The target is a DUF371 domain-containing protein from Natranaeroarchaeum.

Target sequence: MEERISAHGHKHVSADHASTFEVTTDDFLTPAGDCILAIEADRAPADFDPEFVDACQDAEATITATVEVGGMSQSVTGSGHPDLSFESDRSAVVRASDHVDDRTVTVNADHGAIGIDDEIVDALAAGTELTLTLEVE

Starting nanobody, numbered sequentially along the chain: QVQLQESGGGLVQAGGSLRLSCVASGRTISDFSMVWFRQAPGKERKFVAAIRGGRTWYAESVKGRFTISRDNAKNTVHLQMNSLKPEDTAVYYCHSQDGDTLDRYWGKGTQVTVSS

Folding the sequences together gives this model.
Amino acid sequence: MEERISAHGHKHVSADHASTFEVTTDDFLTPAGDCILAIEADRAPADFDPEFVDACQDAEATITATVEVGGMSQSVTGSGHPDLSFESDRSAVVRASDHVDDRTVTVNADHGAIGIDDEIVDALAAGTELTLTLEVE
Amino acid sequence: QVQLQESGGGLVQAGGSLRLSCVASGRTISDFSMVWFRQAPGKERKFVAAIRGGRTWYAESVKGRFTISRDNAKNTVHLQMNSLKPEDTAVYYCHSQDGDTLDRYWGKGTQVTVSS
């Protein structure tokens, strides 16, 4: 099962955050927003299909987050969690920690924003379109 | 929870200076990113300055005139605004983000009015 979000980068993308990365519906990004990869997302977790959400609400589920930017792609693997609510209408957050809030789409991910390849980060800093695909197994 | 309160706004003549403060309560914010935004009437909110750790950033329109700083002992962030221009007239907002949880907090704003 999968869900997709389309967004785009911004000149202030740095991808320096160690434990998270984020795709947001916000229309701005400041230099201090070091977790944010893309802005003006067309969807948020609250828009996801209930069957996808149900599958993610399991600590044994594997959730793969794939970013596609400018013909490049990179995947990060994390876990489901019973408390993932998918209630945010604003942001999707991938976390390397086990912290859960209404934005969290996976926990215990392999890395945050800092693990994204420099070539992908450079393309995002140029404003390139991003597709985030979340797959649950 | 973190609450942010801005102060130090007011009316000043062009060429003058003001010092804004943003005092945080509820938690220590020494490891948070702190950002000043401003919003003029009928305009979108714009980035002014940010501080995280020892790093600072400025919008091009304020570079060389404004200085952001942090006093961790007082849980406070400052914006020193020099050489003020009428175009700096806006409500100035303080914003903070927890580096671990990404919880975000906004102040209520303080009015700055620069007259010619």

The structures and binding effects described here, however plausible, are computed rather than measured.

The first variant puts glutamate in place of Asp100 in the binder's CDR3, and it is a better predicted binder. Aspartate only grazes the target's Ser19, Thr20 and Arg95, and glutamate, with the same charge and a longer reach, only grazes Ser19 and Arg95. These contacts do not explain the gain. The variant becomes the current lead.

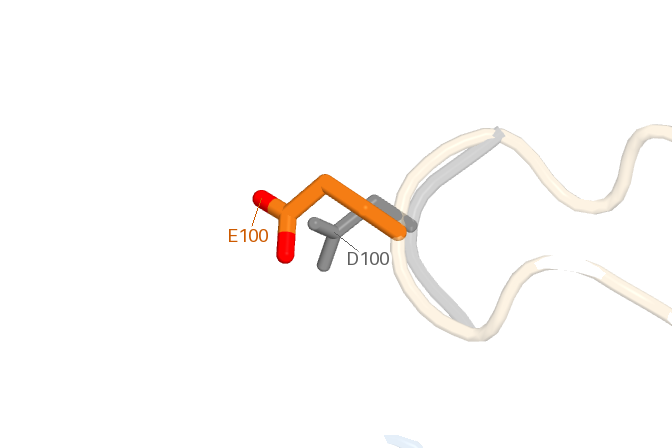
Glutamate in place of Asp100, with the old side chain gray and the new one orange; target residues, blue in close-ups, are too distant to be drawn here. These views use one predicted model apiece and draw its polar contacts as dashes; a bond that most other predictions lack is treated as absent in the text.

Glycine in place of Ser33, in CDR1, leaves computed binding about the same. Either residue just brushes the target's Ala32, so the serine hydroxyl appears to contribute little. The mutation is not kept.

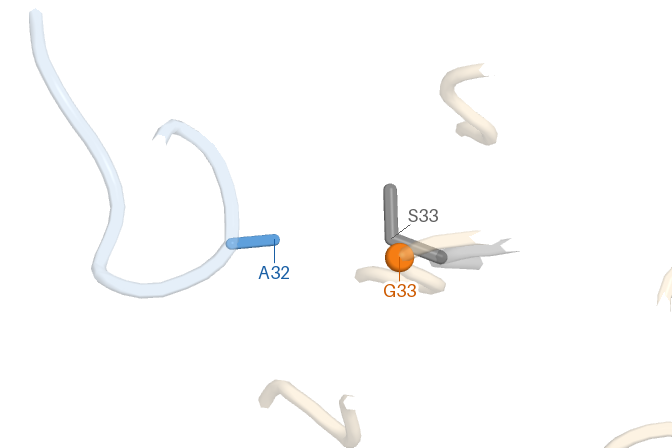
Glycine in place of Ser33, beside the target's Ala32.

Alanine in place of Ser33, with lysine in place of Arg52 in CDR2, is computed to be roughly neutral. Alanine stays at the edge of the target's Ala32. Lysine preserves arginine's salt bridge to the target's Asp34 but not its packing there, which suggests that the charge matters more than the shape. The current lead stands.

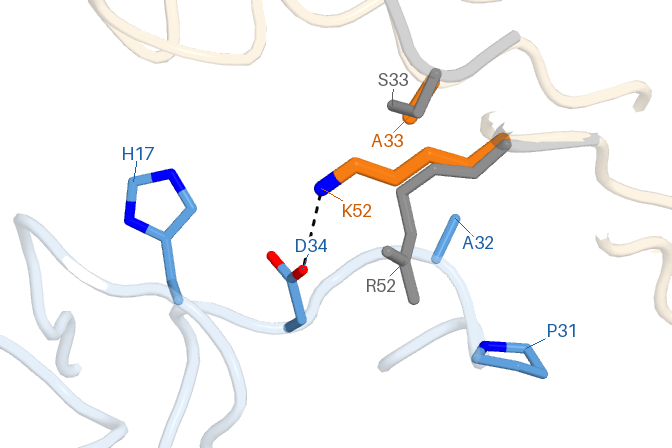
Lysine in place of Arg52 and alanine in place of Ser33, with the target's His17, Pro31, Ala32 and Asp34.

With glutamate in place of Thr101 and tryptophan in place of Arg104, both in CDR3, computed binding goes down sharply. In the current lead, Thr101 rests against the target's His99 and makes a backbone hydrogen bond to its Arg95, while Arg104 pairs with the target's Glu22. The variant cannot be placed reliably on the target. Losing that packing or the salt bridge could be responsible, but the two effects cannot be separated.

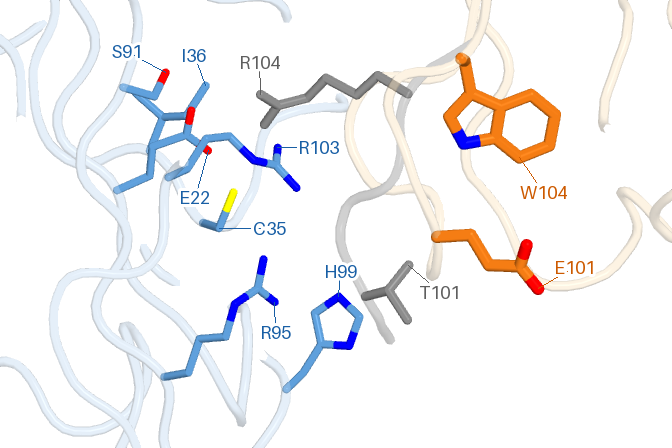
Glutamate in place of Thr101 and tryptophan in place of Arg104, laid onto the earlier design's pose near the target's Glu22, Arg95, His99 and Arg103.

Valine in place of Ser33, threonine in place of Met34 and lysine in place of Arg52 together give a poorer predicted binder. Valine skims the target's Ala32 as serine does, binder position 34 makes no lasting contact, and lysine keeps the salt bridge to the target's Asp34. The binder's Arg104 also ends up near the target's like-charged Arg90. Since lysine is tolerated alongside Ala33, suspicion falls on the CDR1 mutations, perhaps through a change in loop shape.

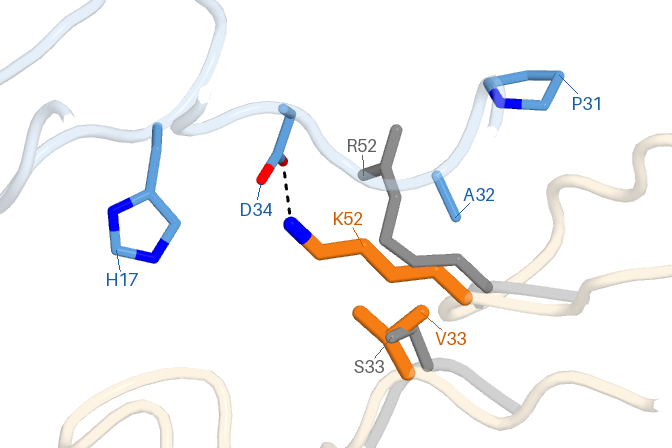
Lysine in place of Arg52 and valine in place of Ser33, with the target's His17, Pro31, Ala32 and Asp34.

Lysine in place of Arg52, combined with aspartate in place of Leu102 in CDR3, brings a large predicted loss. Leucine nestles among the target's His17, Thr20, Cys35 and Val93, and its backbone hydrogen-bonds to the target's Arg103. No dependable binding arrangement emerges for the variant. Aspartate is the likelier cause, since burying a carboxylate on a partly nonpolar surface means stripping away its water.

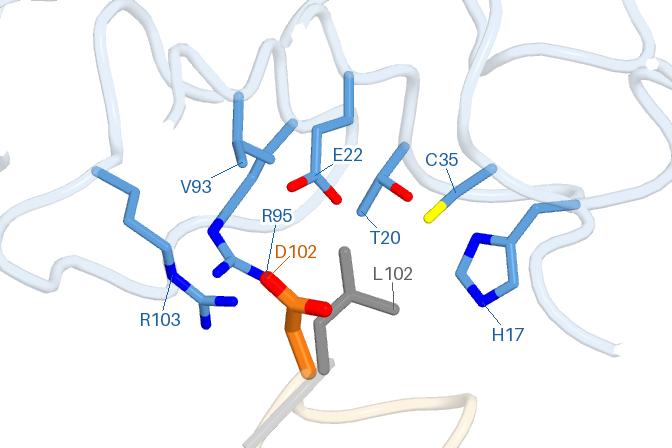
Aspartate in place of Leu102, laid onto the earlier design's pose among target residues including His17, Thr20, Cys35 and Val93.

Arginine in place of Leu102, on its own, is predicted to weaken binding greatly. The modelled complex is again too uncertain to give new contacts. With both charges faring badly, the patch that leucine covers around the target's Cys35 and Val93 seems to need a hydrophobic side chain.

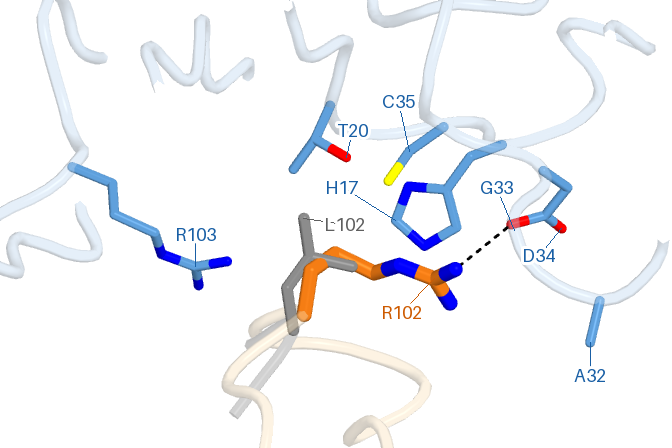
Arginine in place of Leu102, with target residues including His17, Thr20, Asp34, Cys35 and Arg103.

Serine in place of Thr28, alanine in place of Ser33 and isoleucine in place of Leu102 bring a large predicted gain. In CDR1, position 28 has no stable contact before or after, and position 33 remains marginal. Isoleucine keeps leucine's backbone hydrogen bond and its packing against the target's His17, Cys35 and Val93, but leans on the target's Arg103 instead of Thr20. Branching closer to the backbone may suit this patch, although no variant isolates that effect. All three mutations enter the current lead.

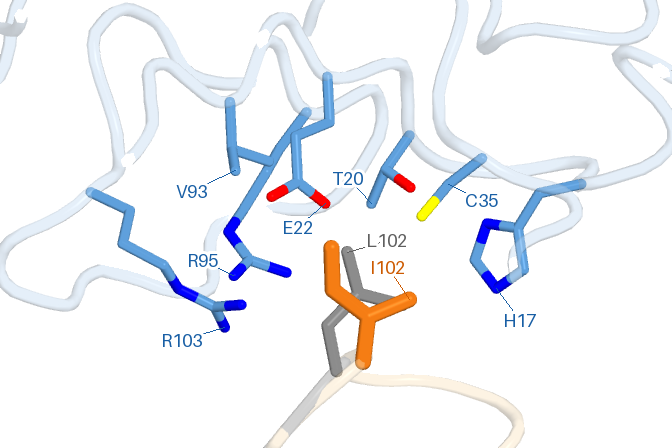
Isoleucine in place of Leu102, with target residues including His17, Thr20, Cys35, Val93 and Arg103.

Glycine in place of Gln97, in CDR3, is computed to be strongly unfavorable. Glutamine hydrogen-bonds to the target's Asp34, and without it the binder has no well-defined position on the target. Glycine removes that side chain and may also make the loop too flexible.

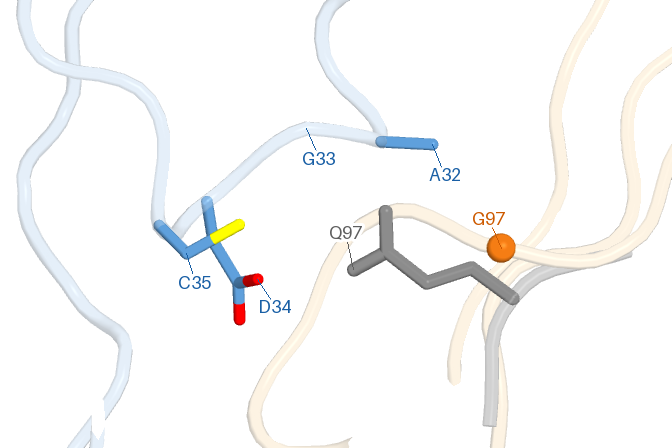
Glycine in place of Gln97, laid onto the earlier design's pose beside the target's Ala32, Gly33, Asp34 and Cys35.

Histidine in place of Thr101, threonine in place of Ile102 and asparagine in place of Asp103 make a far poorer predicted binder. The original residues supply, respectively, packing against the target's His99, cover for its hydrophobic patch, and a salt bridge to its Arg103. The variant yields no trustworthy contacts. Added bulk, added polarity and lost charge could each contribute.

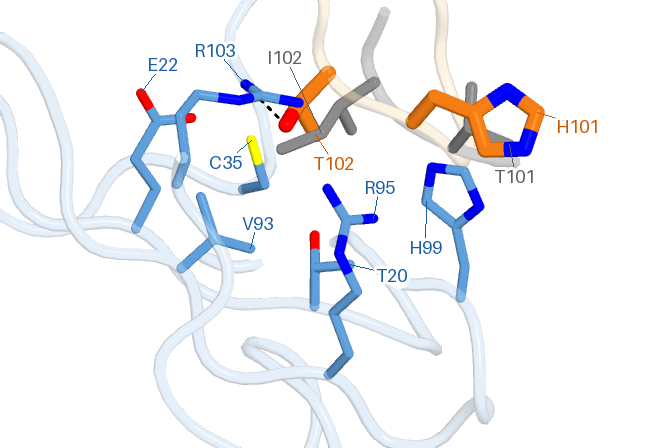
Threonine in place of Ile102 and histidine in place of Thr101, with target residues including Cys35, Val93, His99 and Arg103.

Aspartate in place of Glu100, restoring the starting residue, makes little difference to computed binding. Both hydrogen-bond to the target's Ser19 through their backbone, and aspartate's further hydrogen bond to Ser19 brings no evident benefit. Glutamate stays, though its earlier advantage apparently depends on the surrounding sequence.

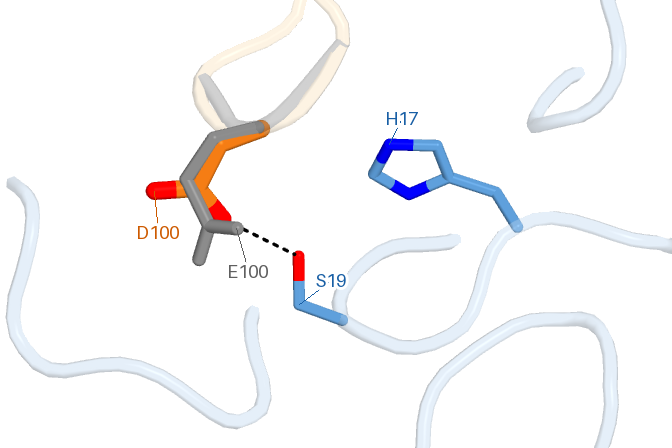
Aspartate in place of Glu100, with the target's His17 and Ser19.

With glycine in place of Ala33 and lysine in place of Arg52, computed binding goes up. Position 33 still only brushes the target's Ala32. Lysine retains the salt bridge to the target's Asp34, but gives up arginine's packing there and its hydrogen bonds to the backbone of the target's Pro31 and Ala32. The contacts do not account for the gain. Both mutations appear in earlier neutral variants, so their pairing or the new background may matter. Both are carried into the current lead.

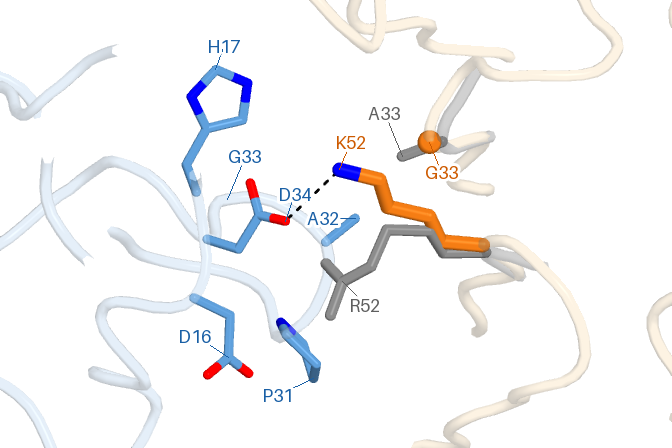
Lysine in place of Arg52 and glycine in place of Ala33, with target residues including Pro31, Ala32 and Asp34.

Glutamine in place of Gly99, glycine in place of Glu100 and valine in place of Ile102 are predicted to weaken binding severely. The binder shifts, losing the backbone hydrogen bonds from its positions 99 to 101 to the target's His17, Ser19, Arg95 and Arg103. Valine, smaller than isoleucine, leaves the hydrophobic patch and merely grazes the target's Arg103. New contacts, including a backbone hydrogen bond from Gly100 to the target's Arg95 and a salt bridge from Arg104 to its Asp26, evidently do not compensate. No single mutation can be blamed.

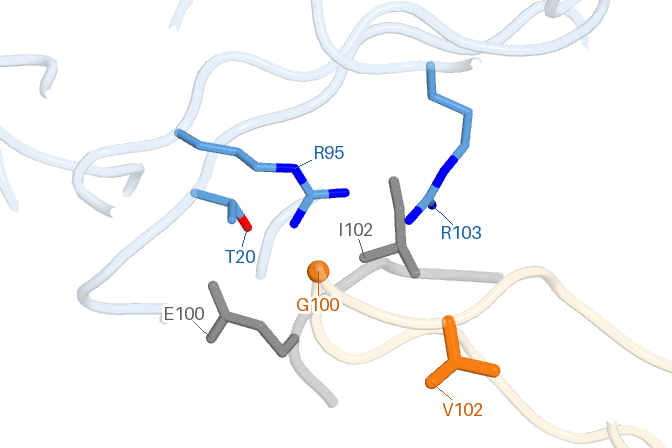
Valine in place of Ile102 and glycine in place of Glu100, with the old binder laid onto the new pose near the target's Thr20, Arg95 and Arg103.

Serine in place of Thr101 produces a large predicted loss. The backbone hydrogen bonds to the target's Arg95 and Arg103 survive, but packing against its His99 disappears. Nearby, the binder's Glu100 loses its bond to the target's Ser19, and Ile102 comes off the target's His17. Fresh contacts from the binder's Arg104 and Trp106 do not make up for this. Serine lacks only threonine's methyl group, so that group probably helps seat this whole stretch of CDR3.

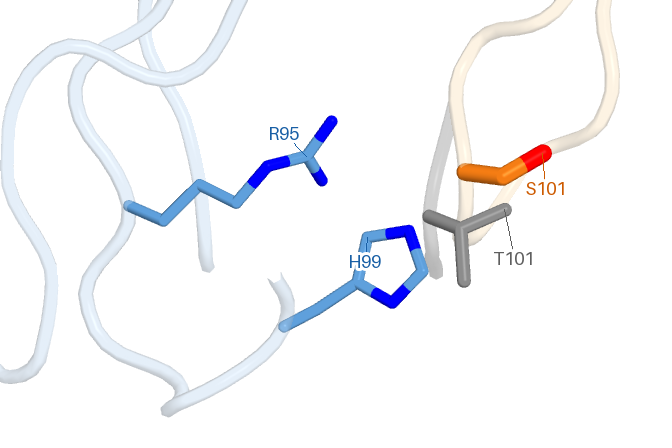
Serine in place of Thr101, with the target's Arg95 and His99.

Threonine in place of Gly33, methionine in place of Lys52 and proline in place of Glu100 are computed to be unfavorable. The binder docks differently, with threonine against the target's Ala18, methionine against its Ala96 and Ser97, and proline against its His99. Gone are lysine's salt bridge to the target's Asp34 and glutamate's backbone bond to its Ser19. The lost charges or proline's rigid backbone may disfavor the original arrangement.

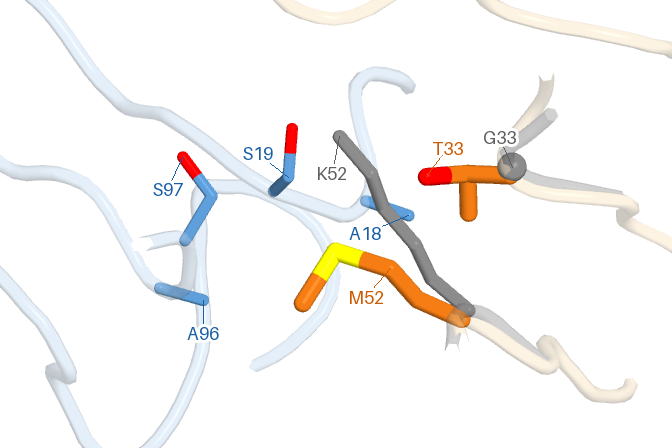
Methionine in place of Lys52 and threonine in place of Gly33, with the old binder laid onto the new pose near the target's Ala18, Ser19, Ala96 and Ser97.

Valine in place of Gln97 gives a poorer predicted binder. In the current lead, glutamine lightly contacts the target's loop from Ala32 to Cys35, whereas valine makes no consistent contact. Together with the glycine result, this suggests that a longer, polar side chain is useful here. Glutamine is retained.

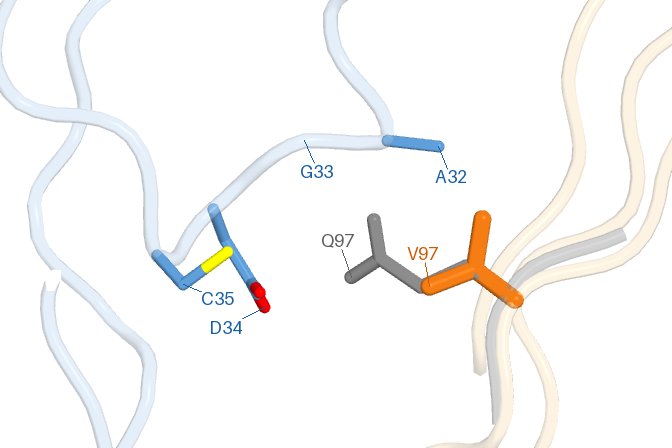
Valine in place of Gln97, with the target's Ala32, Gly33, Asp34 and Cys35.

The best design overall has serine in place of Thr28, glycine in place of Ser33, lysine in place of Arg52, glutamate in place of Asp100 and isoleucine in place of Leu102. It is a far better predicted binder than the starting nanobody, and its interface is modelled with confidence.

Final sequence: QVQLQESGGGLVQAGGSLRLSCVASGRSISDFGMVWFRQAPGKERKFVAAIKGGRTWYAESVKGRFTISRDNAKNTVHLQMNSLKPEDTAVYYCHSQDGETIDRYWGKGTQVTVSS

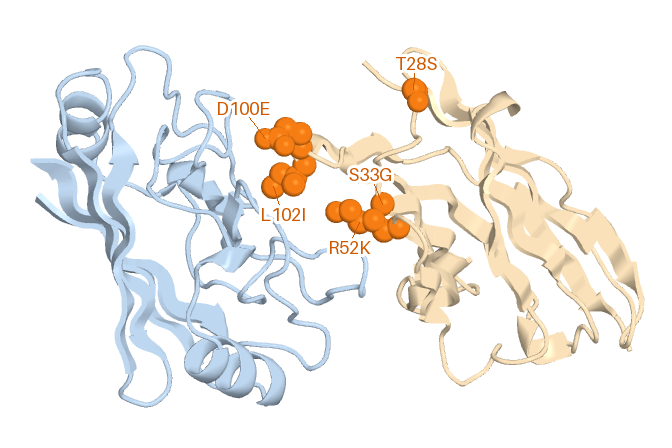
The whole final complex, with the target pale blue, the binder pale orange and the side chains that differ from the start as orange spheres.

For this target, the predictions favor a CDR3 whose residues 99 to 102 make backbone hydrogen bonds to the target's His17, Ser19, Arg95 and Arg103. Within it, they favor threonine at 101, against the target's His99, and a hydrophobic residue at 102, isoleucine in the best design, over the target's Cys35 and Val93. The binder's Asp103 and Arg104 add salt bridges to the target's Arg103 and Glu22, respectively, though neither is tested alone.

Beside the target's Ala32 and Asp34, the predictions favor glutamine at binder position 97, a positive charge at 52 and a small residue at 33, while position 100 accepts either acidic residue. The binder's aromatic Phe37, Phe47 and Trp57 cover the target's Phe28, Thr30 and Pro31, but are never varied. The computed results argue against placing a charge at 102, trimming Thr101 or shortening Gln97, and every variant that changes several CDR3 residues at once is a large predicted loss.